The target was a response regulator receiver domain-containing protein from Bacteroidota.

Target sequence: MNDNKKVKIFLVDDDVLFLKSLEIEFLENADFIVETYPTGELCIANLSHNPDVVILDYQLDGIVENAMNGLETLDKVKTYNPEIPVVMLSSQDKIEVAINCMHHKAFDYVA

Starting binder, the first template: RRLIITVIDRDGNIYKNEFEFDDEIELVLFLKRDEDGNIYFKVITESGRVTILKVPAPKSKGLTIIIFIDN

Computed backbone of the complex, before any changes:
Amino acid sequence: MNDNKKVKIFLVDDDVLFLKSLEIEFLENADFIVETYPTGELCIANLSHNPDVVILDYQLDGIVENAMNGLETLDKVKTYNPEIPVVMLSSQDKIEVAINCMHHKAFDYVA
Amino acid sequence: RRLIITVIDRDGNIYKNEFEFDDEIELVLFLKRDEDGNIYFKVITESGRVTILKVPAPKSKGLTIIIFIDN
Repeated sequence: MNDNKKVKIFLVDDDVLFLKSLEIEFLENADFIVETYPTGELCIANLSHNPDVVILDYQLDGIVENAMNGLETLDKVKTYNPEIPVVMLSSQDKIEVAINCMHHKAFDYVA
Repeated sequence: RRLIITVIDRDGNIYKNEFEFDDEIELVLFLKRDEDGNIYFKVITESGRVTILKVPAPKSKGLTIIIFIDN
């Protein structure tokens, strides 16, 4: 079964309608299992479901006051398992986002 | 219209890939990673055109990938 294993995707975004549209697009491919989470906290609480990739909005701050942001979520995903690949979605300047991702614990290797 | 996909490995090495489109980019969807480390993305533009991108990346685990859409 090594070539036919489904890929489990976590979609993390505080825009619930966008989450739904993304889920529909991914599920057109039968090789995907999709789990959607509207907050970083919910994503972290469910990491035991063993995602193969986390797709994470950089700006997770629209649902509740003091909600875990995208960088904090990235940090906790990598603390849980540094081998989990994370795809960050960003509307901001890509160079600043890359620098900020490097400063978080997910890249805590000597650069 | 540009799509910039930045791959950051666990050592902090940065690999930037830039793709140009003549139409507004609506969605970028992860598809898979092959055994050579290449990462595949499906791009859907405003007109409904679908493009499959193959992004070279190191084989190492734990990549962080930043997708920036510059419409």

All structures and binding effects described here came from computation, not experiment.

The first mutant was Asp11Met/Thr64Trp. Binder Asp11 had no steady target contact, while Thr64, on strand 6, grazed target Leu74, Lys78, Val86 and Met88. With these swaps in place, predicted binding was weaker than for the template. No reliable pose emerged, although tryptophan may have been too bulky for position 64.

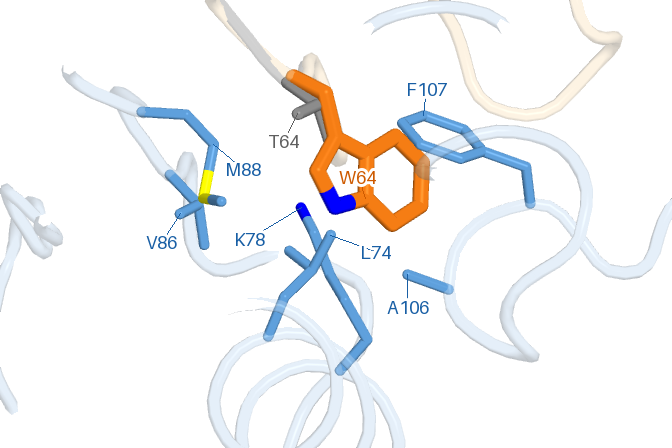
Thr64Trp overlaid on the template pose, with the old side chain gray, the new one orange, and target residues including Leu74, Val86 and Met88 blue. The close-ups each come from a single predicted structure, whose polar contacts are dashed; some don't hold up in repeat predictions, and the text doesn't count them.

In Arg10Trp/Ile65Lys, the binder's loop residue Arg10 had touched target Pro82 and hydrogen-bonded to Tyr109, while Ile65 had lain against target Val87 and paired with the backbone of Val86 and Met88. Modeling suggested that the swaps loosened binding. The binder could not be placed confidently; lysine plausibly suited the hydrophobic strand pairing poorly.

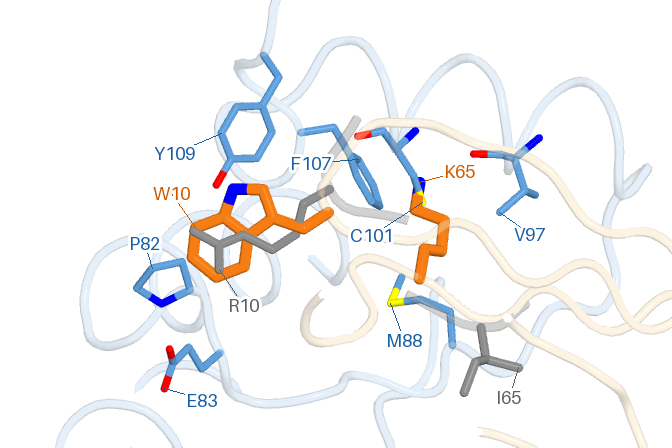
Ile65Lys and Arg10Trp overlaid on the template pose, near target Pro82, Met88 and Tyr109.

Leu31Glu/Gly62Ser replaced a leucine that brushed target Phe32 and a loop glycine whose backbone hydrogen-bonded to target Lys78 and Glu83. In this binder, the pair reduced predicted binding. The pose was uncertain, but the loop may have needed a backbone conformation that glycine adopts most easily.

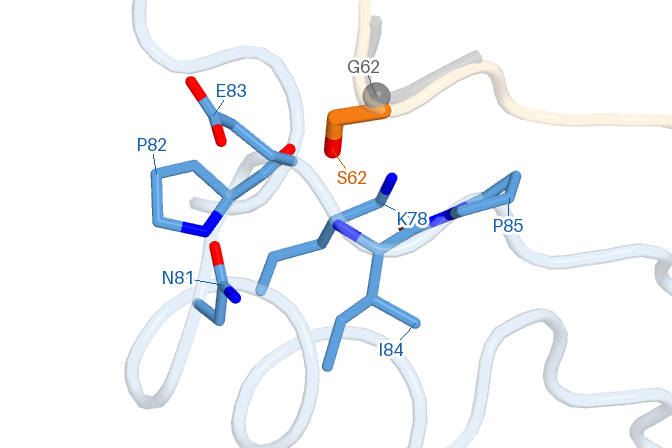
Gly62Ser overlaid on the template pose, near target Lys78 and Glu83.

Gly12Glu/Lys61Arg altered a strand 2 glycine that skimmed target Met102 and a loop lysine salt-bridged to target Glu83. The modeled interaction gained greatly in strength, and this mutant became the template. Glu12 rested against target His103, Arg61 kept the bridge, and binder Arg10 also bridged to Glu83, although some hydrophobic contacts elsewhere were lost. Better charge pairing around Glu83 may have helped, but neither swap was tested alone.

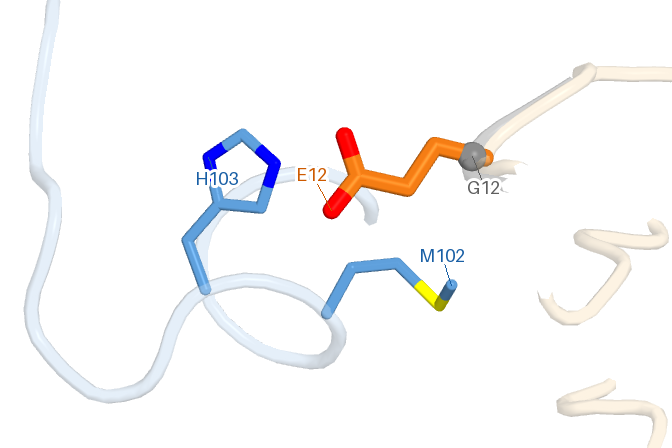
Gly12Glu with target Met102 and His103.

Ile4Lys/Asp9Ile changed strand 1 residues that had no stable target contact in the new template. With both in place, computed binding was far weaker. Neither new side chain engaged the target, yet binder Arg10 lost target Pro82 and Glu83, and binder Glu12 lost His103. The effect was probably indirect, perhaps through distortion of the loop following strand 1.

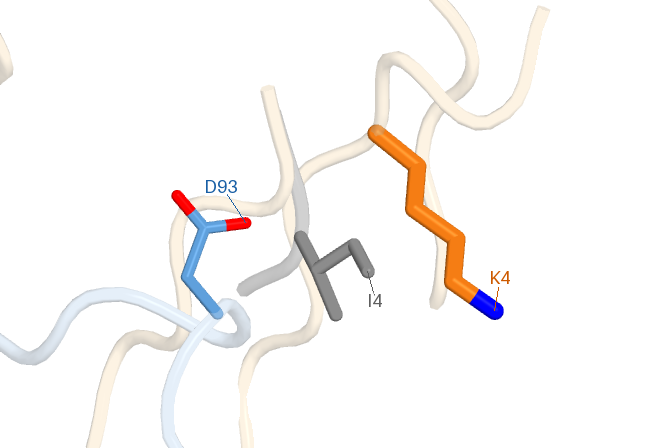
Ile4Lys with target Asp93.

In Phe30Ser/Leu63Phe, the strand 3 phenylalanine had packed against target Phe26 and Phe32, and the loop leucine had made backbone hydrogen bonds to target Lys78 and Val86. The modeled complex suggested much looser binding. Phe63 kept those bonds and reached target Pro85 and Phe107, but the pose shifted, Ser30 only grazed target Asn100, and binder Arg61 lost its salt bridge. The new packing apparently could not replace an aromatic anchor.

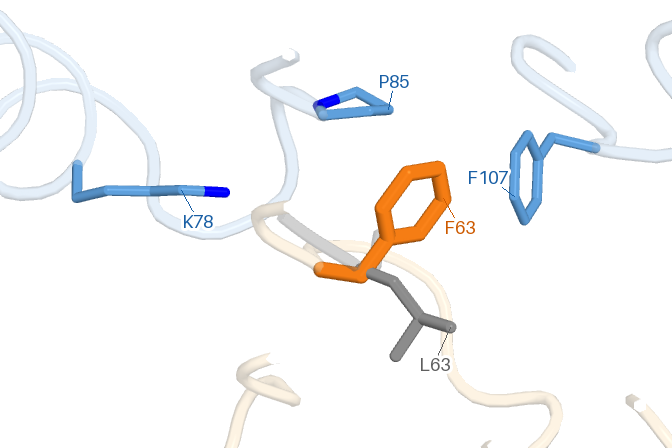
Leu63Phe with target Lys78, Pro85 and Phe107, the template overlaid on the new pose.

Arg61Thr/Phe68His replaced the arginine bridging to target Glu83 and a strand 6 ring lying against target Ser91, Gln92 and Asp93. The swaps sharply reduced predicted binding. In a shifted pose, Thr61 hydrogen-bonded to Glu83 and His68 scarcely reached target Ser90. Both the lost charge and the lost ring packing could have contributed.

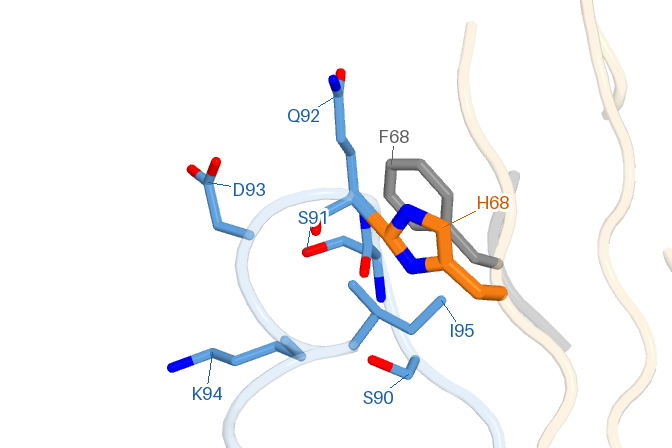
Phe68His with target Ser90 through Ile95.

Ile8Val/Glu12Gly trimmed a strand 1 residue in light contact with target Met102 and removed the glutamate resting on target His103. The predicted interaction gained strength over the template, and both swaps were carried forward. Val8 made no steady contact, the Gly12 backbone hydrogen-bonded to His103, and binder Thr64 met Met102. Smaller residues may have let the sheet settle against this target helix, and Glu12 was evidently dispensable.

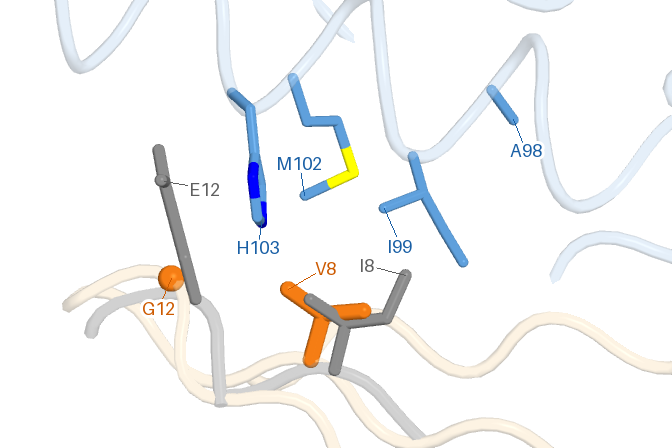
Glu12Gly and Ile8Val with target Ala98, Ile99, Met102 and His103.

Ile66Leu/Phe68His fell on strand 6, where Ile66 had touched target Ile95 and Ile99, and Phe68 had covered target Ser91, Gln92, Asp93 and Ile95. With these swaps, binding was predicted to be far weaker. Leu66 contacted target Met88, Ala98 and Met102 instead, while His68 kept Ser91 and Gln92 and hydrogen-bonded to the Ser91 backbone. Neither held Ile95, suggesting that a polar bond was a poor exchange for hydrophobic contact.

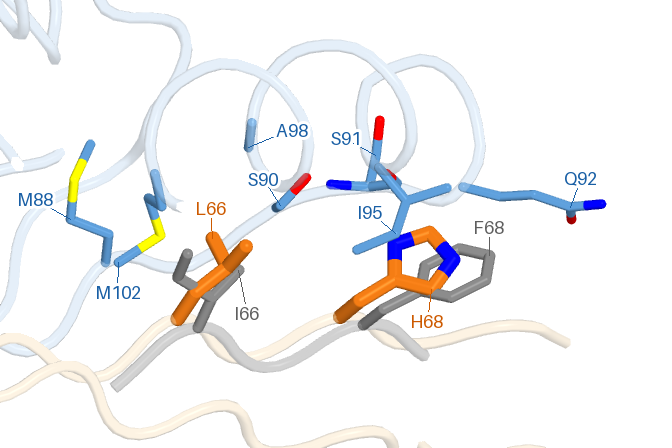
Phe68His and Ile66Leu with target Met88, Ser91, Gln92, Ile95 and Met102.

Leu63Tyr/Phe68Leu exchanged the same phenylalanine, along with the leucine whose backbone bound target Lys78 and Val86. The model indicated that binding loosened greatly. Tyr63 retained its backbone bonds and added target Pro85, Leu68 held only target Ser91 and Ile95, and binder Arg61 lost its salt bridge. That bridge had also broken with Phe63, so a ring at position 63 may have disturbed the loop.

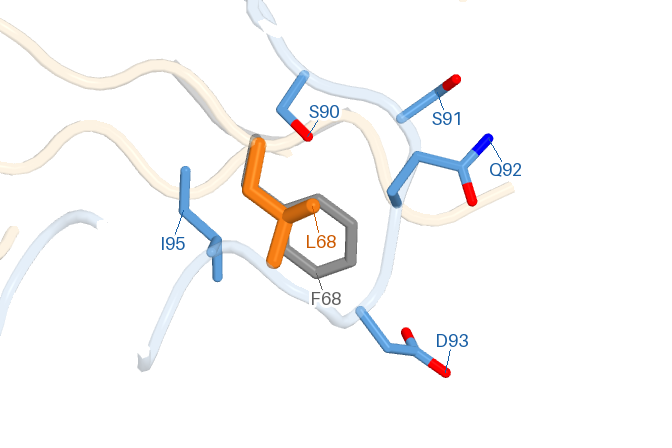
Phe68Leu with target Ser91, Gln92, Asp93 and Ile95.

In Leu29Arg/Arg61Thr, the strand 3 leucine had lain against target Glu25 and Phe26, and the arginine had paired with target Glu83. The combination strongly reduced computed binding. The binder adopted a different pose, with Arg29 on target Asn100 and Thr61 touching target Asp108 and hydrogen-bonding to Glu83. Removing a hydrophobic contact and a salt bridge together probably destabilized the original arrangement.

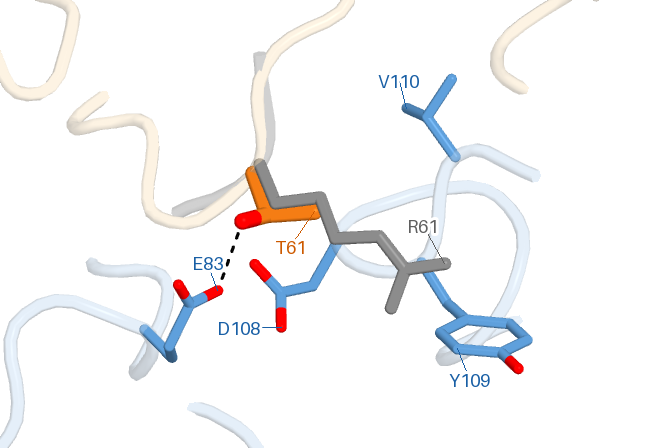
Arg61Thr with target Glu83 and Asp108, the template overlaid on the new pose.

Leu27Gly/Gly62Thr removed a side chain touching target Phe18 and Glu25 and replaced the glycine bonded to target Lys78 and Glu83. The predicted interaction lost much of its strength. No dependable pose was available to explain this, though lost packing and a branched residue in the loop were both plausible causes.

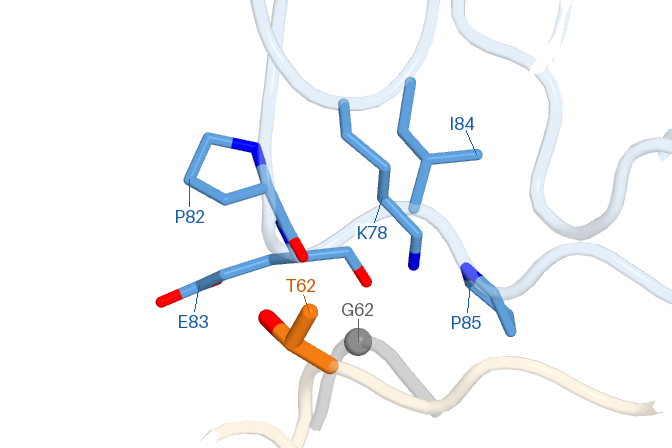
Gly62Thr overlaid on the template pose, near target Lys78 and Glu83.

Leu3Ile/Leu27Lys combined a swap at a strand 1 position lacking steady target contact with another replacement of the leucine on target Phe18 and Glu25. With these in place, predicted binding was stronger, and the mutant became the template. Ile3 stayed out of contact, whereas Lys27 extended along target Phe18, Ser21, Leu22 and Glu25, and binder Lys16 gained a salt bridge to target Glu96. Lysine's long aliphatic stem and positive tip may have suited this partly hydrophobic, partly acidic helix, although its effect was not isolated.

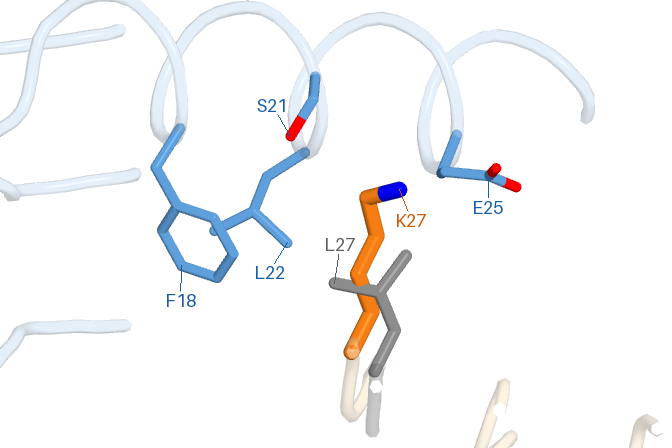
Leu27Lys with target Phe18, Ser21, Leu22 and Glu25.

In Ile44Lys/Gly62Ile, the strand 4 isoleucine had leaned on target Glu25, and the glycine had bonded to target Lys78 and Glu83. The modeled complex pointed to far looser binding. Neither new residue held a steady contact, and binder Arg10 left target Pro82. As with serine and threonine, a side chain at position 62 seemed ill suited to the loop.

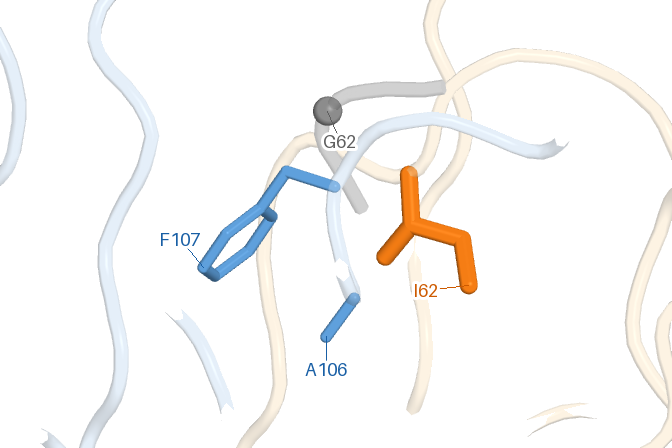
Gly62Ile with target Ala106 and Phe107, the template overlaid on the new pose.

Arg10His/Ile44Asn replaced the arginine that touched target Pro82 and bridged to Glu83, together with the isoleucine on target Glu25. In this binder, the swaps reduced expected binding. His10 had no stable contact, Asn44 hydrogen-bonded to Glu25, and binder Lys27 lost target Leu22. Histidine, shorter and mostly neutral, probably could not stand in for arginine.

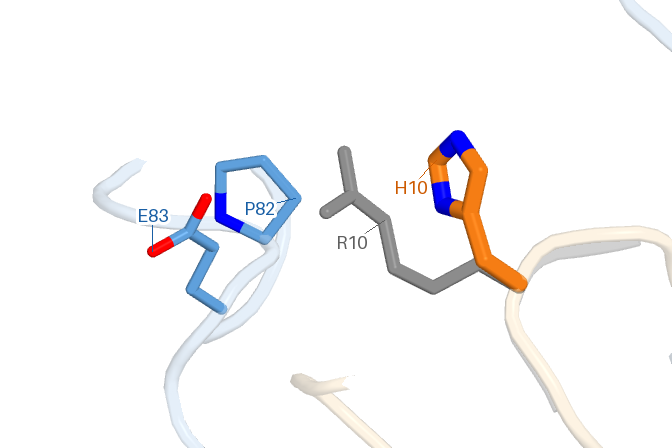
Arg10His with target Pro82 and Glu83.

Leu29Ala/Thr64Asn shortened the leucine on target Glu25 and Phe26 and replaced a threonine resting against target Leu74. The computed interaction lost a great deal of strength against the template. No trustworthy pose resulted, so the loss of nonpolar surface at both sites remained only a possible explanation.

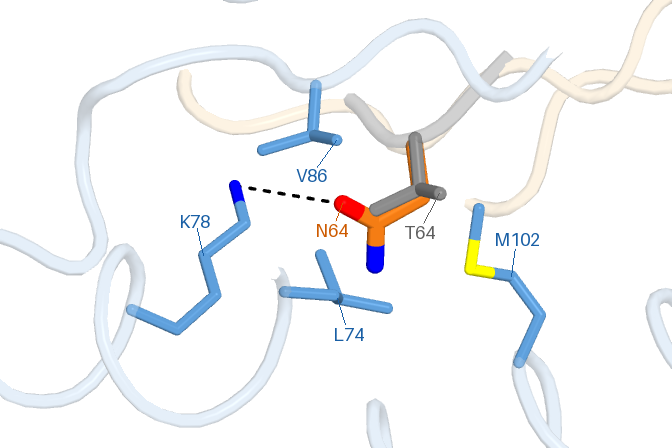
Thr64Asn overlaid on the template pose, near target Leu74, Lys78, Val86 and Met102.

The best design overall carried Leu3Ile/Ile8Val/Leu27Lys/Lys61Arg, with position 12 returned to glycine. It was predicted to bind far better than the starting binder, through a confidently modeled interface.

Final sequence: RRIIITVVDRDGNIYKNEFEFDDEIEKVLFLKRDEDGNIYFKVITESGRVTILKVPAPKSRGLTIIIFIDN

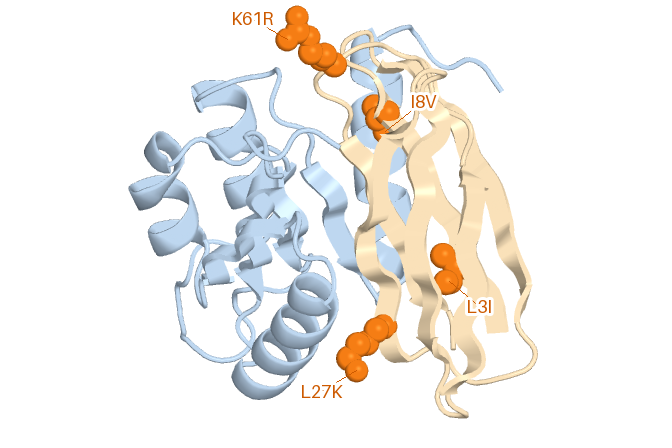
The final complex, with the target pale blue, the binder pale orange, and side chains that differ from the start as orange spheres.

The predictions favored a binder whose strand 6 extended the target's sheet, with Ile65, Ile67 and Ile69 pairing along the backbone of target Val86, Met88 and Ser90. On that strand they favored a compact Thr64 against target Leu74, a branched hydrophobic Ile66 against target Ile95, Ile99 and Met102, and a nonpolar ring, Phe68, over target Ser91 to Asp93 and Ile95. In the binder's loops, they preferred arginines at positions 10 and 61 around target Glu83, with Gly62 and Leu63 supplying backbone hydrogen bonds. The target helix spanning Phe18 to Phe26 was best met by a long Lys27 and hydrophobic Leu29, Phe30 and Ile44, while small residues at binder positions 8 and 12 appeared to suit the region of target Met102 and His103.

The predictions disfavored mutants with a side chain at binder position 62, a ring at 63, bulk or added polarity at 64 and 65, leucine at 66, or replacements for Phe68, the two arginines or the hydrophobic residues facing the helix. Because swaps always came in pairs, these preferences remained inferences, best supported where several mutants agreed, as for Gly62 and Phe68.